The target is MgrA, a bacterial helix-turn-helix transcriptional regulator. Its binding site combines several helical surfaces with a short loop, and the binder is a 79-residue miniprotein.

Target sequence: MESCEAIGKYIGEIHRSSCIYFGKKFKKFGIGVGQYLFLINLYKHDGITQEELAQKVKLDKGTTARAIKKLEDQGYVKRVKKENDKRAYKLEVTEKAEQIKKDVYAIMDEWENEVRKYLSEKESQQLANLLNKLSKSSLIAKEDIYE

Starting binder sequence: MYFNDLDELMSFAMAMYFSLENKEEAKKVGKTIVASIKDIKSRLNVSESEKKLARAFITEVYGDYMDDEFERDLKEALQ

Predicted starting complex, target first:
Amino acid sequence: MESCEAIGKYIGEIHRSSCIYFGKKFKKFGIGVGQYLFLINLYKHDGITQEELAQKVKLDKGTTARAIKKLEDQGYVKRVKKENDKRAYKLEVTEKAEQIKKDVYAIMDEWENEVRKYLSEKESQQLANLLNKLSKSSLIAKEDIYE
Amino acid sequence: MYFNDLDELMSFAMAMYFSLENKEEAKKVGKTIVASIKDIKSRLNVSESEKKLARAFITEVYGDYMDDEFERDLKEALQ
Repeated sequence: MESCEAIGKYIGEIHRSSCIYFGKKFKKFGIGVGQYLFLINLYKHDGITQEELAQKVKLDKGTTARAIKKLEDQGYVKRVKKENDKRAYKLEVTEKAEQIKKDVYAIMDEWENEVRKYLSEKESQQLANLLNKLSKSSLIAKEDIYE
Repeated sequence: MYFNDLDELMSFAMAMYFSLENKEEAKKVGKTIVASIKDIKSRLNVSESEKKLARAFITEVYGDYMDDEFERDLKEALQ
């Protein structure tokens, strides 16, 4: 508990800081803290299903559905019926989303650069490796909540 | 609902945000959050930096789910 609480405290503090940063930066696009990660994944993987997107972001189906609904309402994402199955949908980014893509990535890069200025290059690489290792653990993986 | 500190409350607030389906649910959760802040402050000496962080975090996470009542009560509770 004590060692887990210590690591978890710092992860929580950094995460909360990132939520404040991205919440403020994405506000002009109408994109919230709960939506920007989904949009970024769709920039990289246009035309995937909602289920596939939930797997990529490691969040449950309900959370994913609500985030996609908000992005759809804002005009950033559209549902397109698959040719072989009229009940199945794939998710595509819209022209509106394409028009802000460069700004969205610039906001992400600014956060990364701000964080990295407190670390040497070696420290940055070590931290990234350790966090990646932790993100793959069964305690952190979203596999149990994905159905 | 009992929380040990503002860190635990912020974790709860984030988890509830992801479960919200509409603004009416957000109103209920907001009242729980405000009541929990008051309870935490009655038991703990909460620093000014902790209060500012919690206020900013909850405000930005909830975004358009924040109504005027929630925003006002949050500011008062974390003053």

On the target, one helix presents Arg16, Cys19, Ile20 and Lys27, the loop carries Gly34 and Gln35, and another helical stretch adds Thr63, Arg66 and Lys70. The binder meets them mainly with its first and third helices. Every structure and every effect on binding described here is computed, not measured. The starting sequence serves as the first working design.

With glutamate 60 to proline, the predicted association with the target deteriorates. Glu60, in the binder's third helix, lies against target Ile20, Gly23 and Lys24 and forms a salt bridge with Lys27. Proline removes the charge and probably disturbs the helix, but the variant cannot be placed reliably on the target.

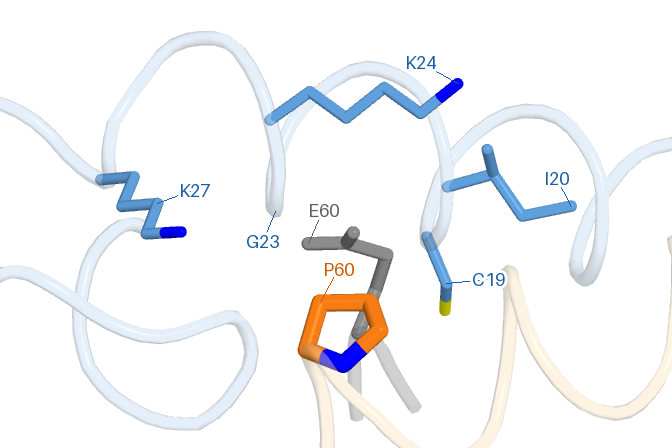
Glutamate 60 to proline, with the old side chain in gray, the new one in orange, and target residues including Ile20, Lys24 and Lys27 in blue. Throughout, dashed lines are the polar contacts of just the one model drawn; the discussion ignores those that don't recur across predictions.

With glutamate 21 to arginine, modeled binding comes out about equal to that of the working design. This binder loop position loses its salt bridge to target Arg66 and finds no lasting replacement, suggesting that the pair contributes little. Glu21 stays.

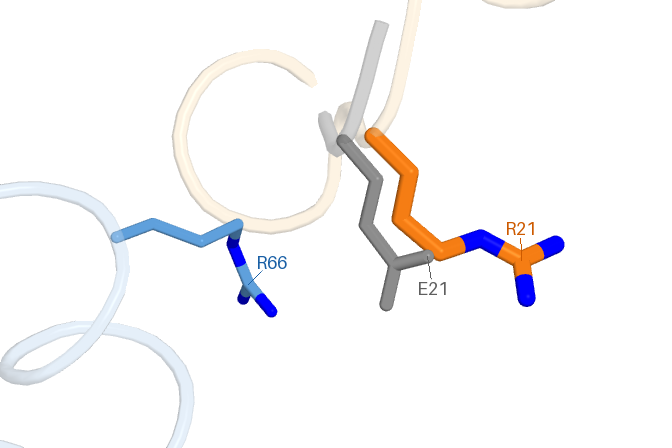
Glutamate 21 to arginine, shown with target Arg66.

Pairing serine 11 to aspartate with leucine 53 to phenylalanine sends predicted binding sharply up. In the first helix, Ser11 only grazes target Arg16, whereas Asp11 forms a salt bridge with it. In the third, Leu53 hardly reaches target Arg16 and Ile20, whereas the larger Phe53 rests against both and against Ser17. Charge pairing and fuller packing may each help, though this design cannot separate them. Both mutations enter the working design.

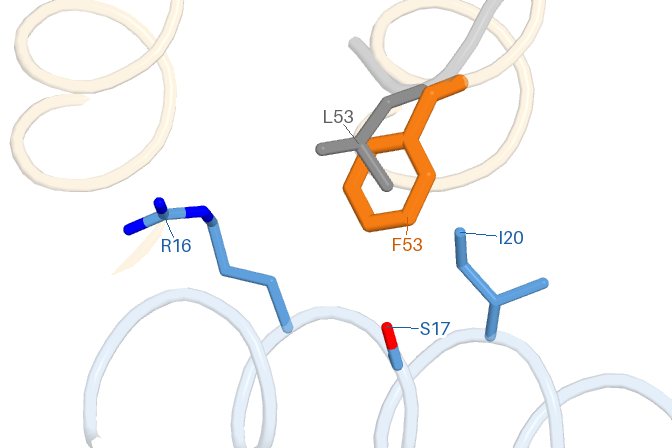
Leucine 53 to phenylalanine, shown with target Arg16, Ser17 and Ile20.

What is modeled next is phenylalanine 53 to threonine, and it appears to impair binding severely. The short, polar side chain gives up the ring's packing on target Arg16 and Ser17 and only brushes Ile20. Binder Asp7 also loses a close approach to the like-charged target Glu13, but any relief seems too small to compensate.

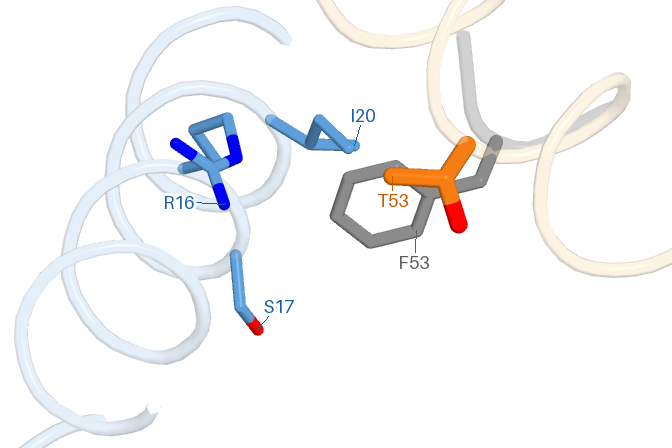
Phenylalanine 53 to threonine, shown with target Arg16, Ser17 and Ile20.

Predicted binding after phenylalanine 53 to tryptophan is much weaker. The bigger ring still meets target Ser17 and Ile20 but loses Arg16, while binder Met14 gains a contact with target His15. The position seems to need a particular fit that aromatic bulk alone does not supply, and Phe53 stays.

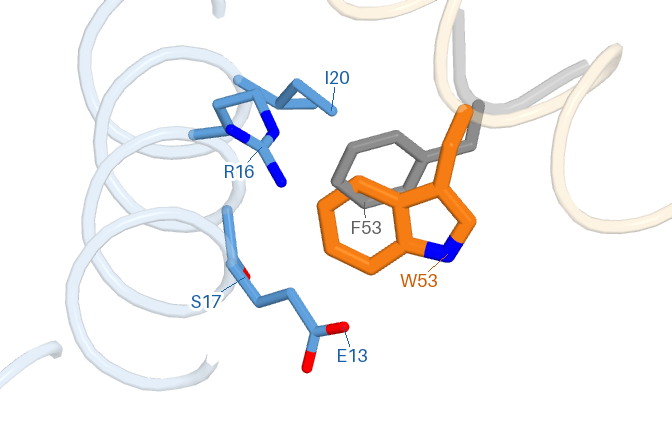
Phenylalanine 53 to tryptophan, shown with target Glu13, Arg16, Ser17 and Ile20.

Computed engagement of the target intensifies with methionine 14 to leucine. Both side chains sit against target Cys19 from the first helix, so the contacts do not explain the gain. Leucine is less flexible and may cost less to fix in place. Leu14 joins the working design.

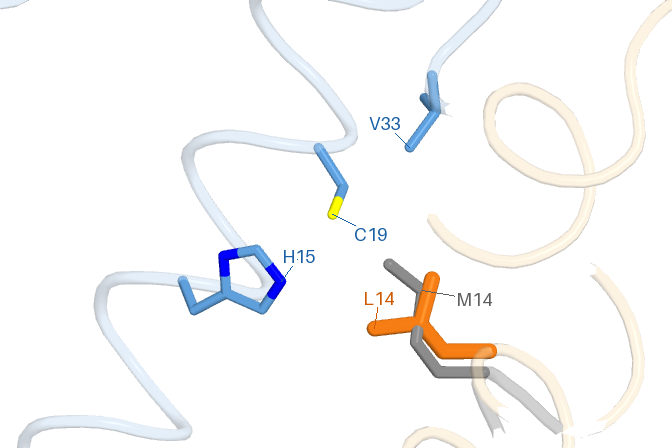
Methionine 14 to leucine, shown with target His15, Cys19 and Val33.

With tyrosine 17 to phenylalanine and phenylalanine 18 to leucine, the modeled association deteriorates. Binder Tyr17 lies on target Val33 and Gly34 and hydrogen-bonds to the Gly34 backbone, whereas Phe17 only skims Gly34. Leu18 keeps a backbone hydrogen bond to target Arg66 but loses the one to Thr63, along with the ring's packing on Gly34 and Thr63. Binder Leu14 also leaves target Cys19. Either mutation could be responsible.

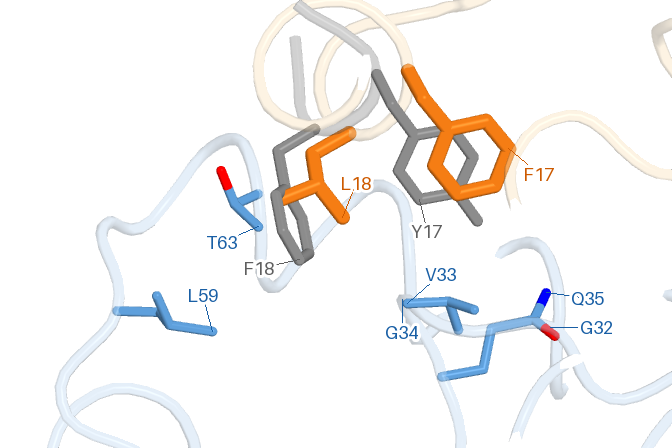
Tyrosine 17 to phenylalanine and phenylalanine 18 to leucine, shown with target Val33, Gly34, Gln35 and Thr63.

With phenylalanine 18 to glycine, predicted binding comes out weaker than for the working design. The backbone hydrogen bond to target Arg66 survives, but the contacts with Gly34 and Thr63 vanish. The ring probably matters because it covers the surface left open at Gly34, which has no side chain. Glycine may also loosen the binder's helix.

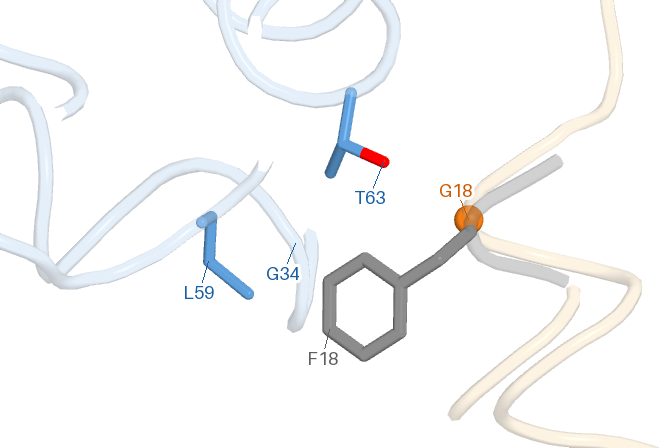
Phenylalanine 18 to glycine, shown with target Gly34, Leu59 and Thr63.

For tyrosine 17 to phenylalanine alone, computed binding stays put. The ring remains on target Gly34, without the hydrogen bond or the Val33 contact. The hydroxyl thus looks dispensable, which points to Leu18, or the combination, as the cause of the earlier paired loss. The working design keeps Tyr17.

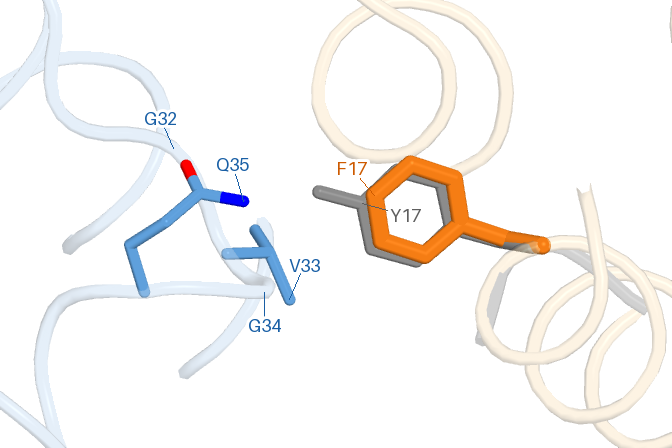
Tyrosine 17 to phenylalanine, shown with target Val33, Gly34 and Gln35.

Modeling glutamate 60 to tyrosine appears to leave binding essentially unaffected. Tyrosine preserves the packing on target Ile20, Gly23 and Lys24, but drops the Lys27 salt bridge and a hydrogen bond to the Lys24 backbone. Packing may matter more than charge here, or the ring may offset the lost polar contacts. Glu60 stays.

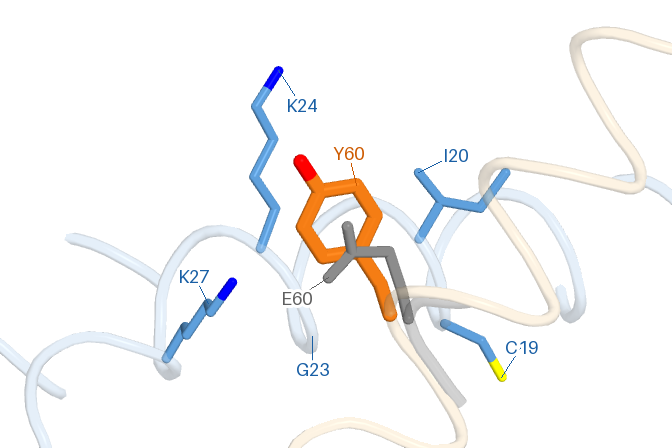
Glutamate 60 to tyrosine, shown with target Ile20, Gly23, Lys24 and Lys27.

Predicted binding after phenylalanine 53 to threonine, now with Leu14 present, is far weaker. Packing across target Arg16, Ser17 and Ile20 again shrinks to a faint touch on Ile20, and binder Leu14 loses target Cys19. The need for the ring seems to hold with either residue at position 14.

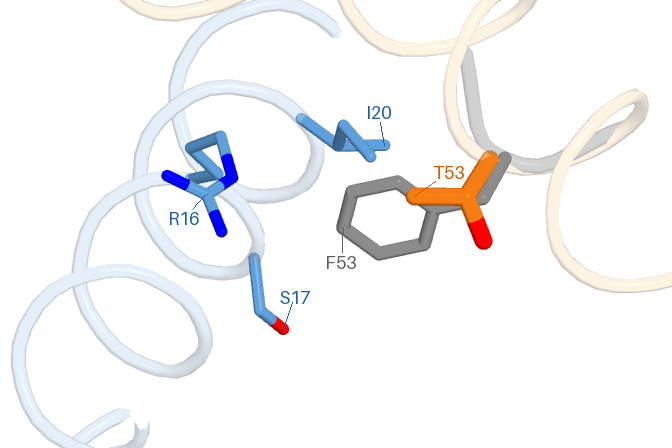
Phenylalanine 53 to threonine in the Leu14 binder, shown with target Arg16, Ser17 and Ile20.

With aspartate 11 to alanine and phenylalanine 18 to arginine, modeled engagement wanes steeply. Ala11 cannot form the salt bridge to target Arg16. Arg18 still lies on target Thr63 and bonds through its backbone to Arg66, but it leaves Gly34 and brings positive charge near that arginine. Binder Leu14 loses target Cys19 as well. The drop plausibly reflects damage at both positions, in unknown shares.

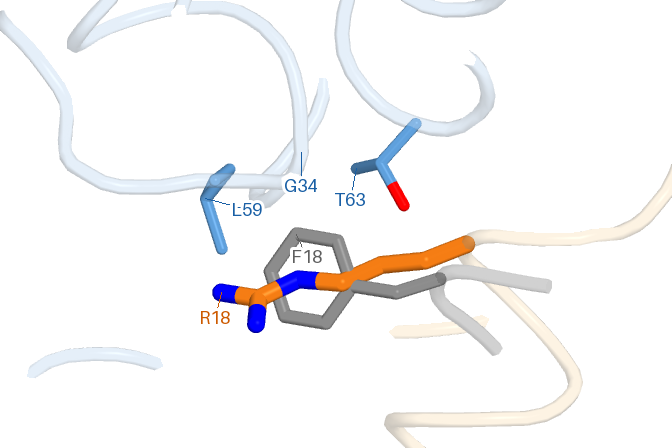
Phenylalanine 18 to arginine, shown with target Gly34, Leu59 and Thr63.

With phenylalanine 18 to tyrosine and phenylalanine 57 to tyrosine, the predicted association seems to hold. Like the rings they replace, Tyr18 covers target Gly34 and Thr63, and Tyr57, in the third helix, covers target Arg16, Cys19 and Ile20. Preserving this packing apparently suffices, although the backbone hydrogen bond to Thr63 and binder Leu14's contact with Cys19 lapse. Both phenylalanines stay.

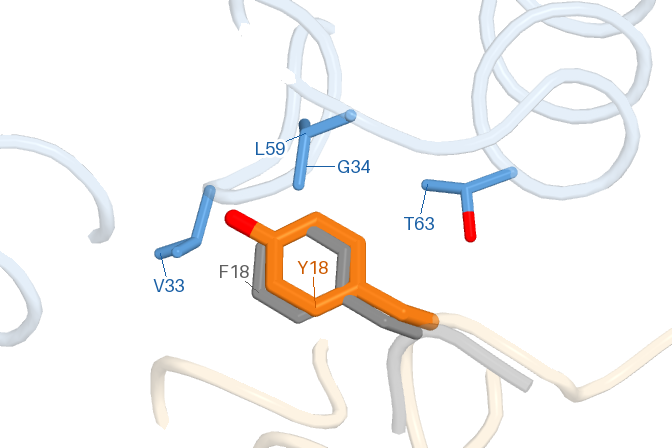
Phenylalanine 18 to tyrosine, shown with target Val33, Gly34 and Thr63.

With serine 19 to aspartate and phenylalanine 57 to glutamine, computed binding comes out far weaker than for the working design. Binder Ser19 only grazes target Arg66, whereas Phe57 presses on target Arg16, Cys19 and Ile20. Trading that ring for a polar amide is the likelier cause, but the mutations come together and the variant's placement is too uncertain to reveal its contacts.

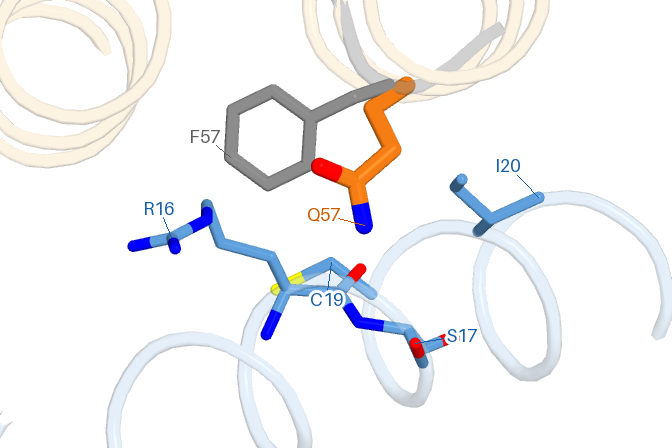
Phenylalanine 57 to glutamine, overlaid on the working design's pose, with target Arg16, Cys19 and Ile20.

Combining leucine 14 to phenylalanine with glutamate 60 to tryptophan sends predicted binding sharply down. Phe14 touches target His15 as well as Cys19. Trp60 keeps the packing on target Ile20, Gly23 and Lys24 and lies against Lys27 in place of the salt bridge. Binder Val61 gains target Val33, while binder Tyr17 loses its packing on target Gly34. The added bulk may shift how the binder sits, so new contacts need not mean a better fit.

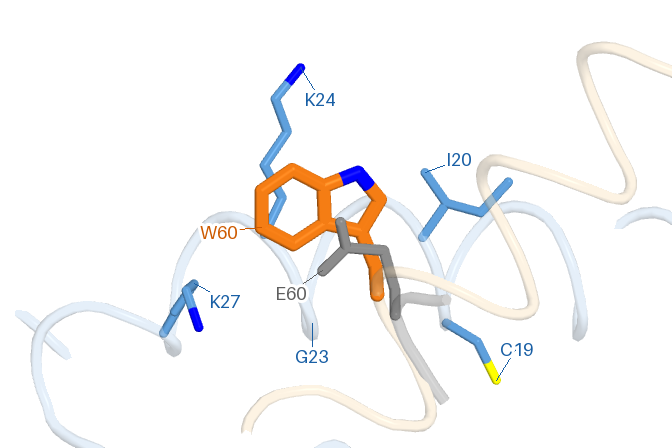
Glutamate 60 to tryptophan, shown with target Ile20, Gly23, Lys24 and Lys27.

What is modeled in this case is phenylalanine 57 to valine, and it appears to impair binding greatly. Valine reaches target Ile20 but no longer Arg16 or Cys19. The loss spreads: binder Tyr17 stops packing on target Gly34, and binder Glu60 loses target Gly23 and its hydrogen bond to Lys24. This single mutation suggests that the ring at 57 helps seat the wider interface.

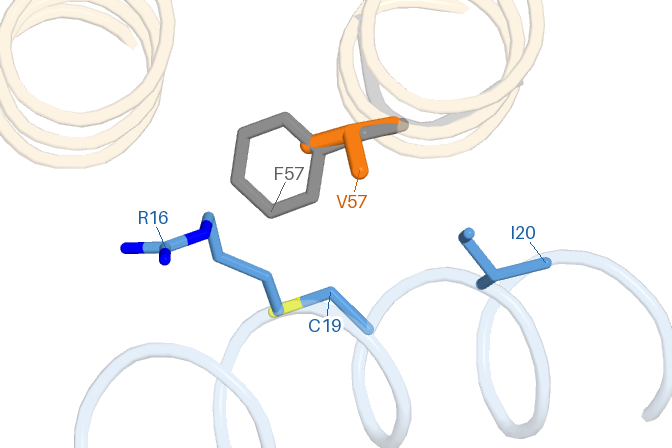
Phenylalanine 57 to valine, shown with target Arg16, Cys19 and Ile20.

Predicted binding after serine 19 to lysine and glycine 63 to aspartate is stronger. Lys19, at the end of the first helix, brushes target Arg66 as serine does, and also Tyr146. In the binder loop, Asp63 just reaches target Lys27, where glycine has no steady partner. Attraction between those opposite charges may help, but such faint contacts do not settle the cause. Both mutations enter the working design.

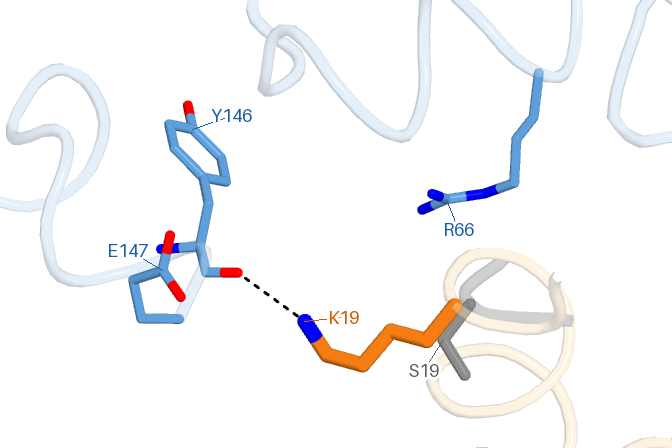
Serine 19 to lysine, shown with target Arg66, Tyr146 and Glu147.

With phenylalanine 18 to serine and lysine 19 to glutamate, modeled engagement wanes. Ser18 keeps the backbone hydrogen bond to target Arg66 but abandons Gly34 and Thr63. Glu19 forms a salt bridge with Arg66 while approaching the like-charged target Asp60. Binder Asp63 gains a salt bridge to target Lys27, and binder Leu20 loses its backbone bond to Arg66. The new ion pairs apparently cannot make up for these costs, and neither mutation is kept.

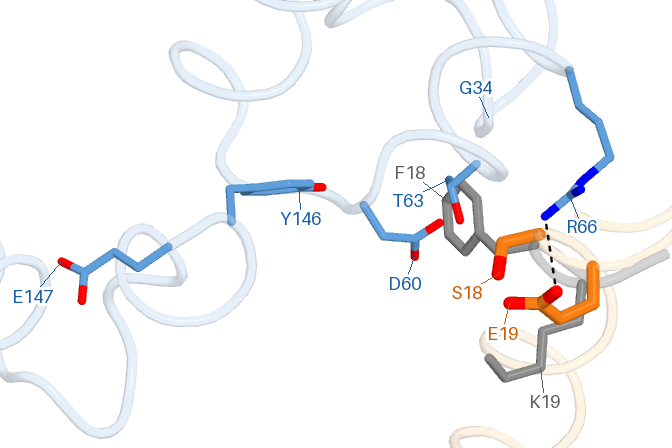
Phenylalanine 18 to serine and lysine 19 to glutamate, shown with target Gly34, Asp60, Thr63 and Arg66.

The best design overall carries serine 11 to aspartate, methionine 14 to leucine, serine 19 to lysine, leucine 53 to phenylalanine and glycine 63 to aspartate. It is predicted to bind far better than the start, with a confidently modeled interface.

Final binder sequence: MYFNDLDELMDFALAMYFKLENKEEAKKVGKTIVASIKDIKSRLNVSESEKKFARAFITEVYDDYMDDEFERDLKEALQ

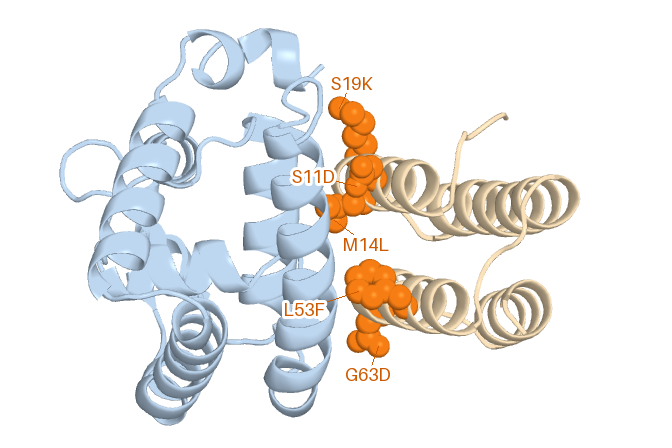
The final complex, with the target in pale blue, the binder in pale orange, and side chains that differ from the start as orange spheres.

Against this target, the predictions favor well-fitted aromatic rings at three binder positions. Phe53 and Phe57 cover the target helix around Arg16 and Ile20, and Phe18 covers target Gly34 and Thr63. Position 53 prefers phenylalanine to both threonine and tryptophan, while 18 and 57 tolerate tyrosine together. Nearby, leucine is favored over methionine at binder position 14, against target Cys19.

Around this core, the favored design sets acidic side chains against the target's basic ones: binder Asp7 and Asp11 at Arg16, Glu60 at Lys27, and Asp64 at Lys70. The support for binder Asp11, Lys19 and Asp63 comes only from paired mutations, and the charges at 21 and 60 and the hydroxyl at 17 can each be replaced with little predicted effect. The predictions argue against proline at 60, against bulky rings at 14 and 60 together, and above all against giving up a ring at 18, 53 or 57, even when new salt bridges form elsewhere.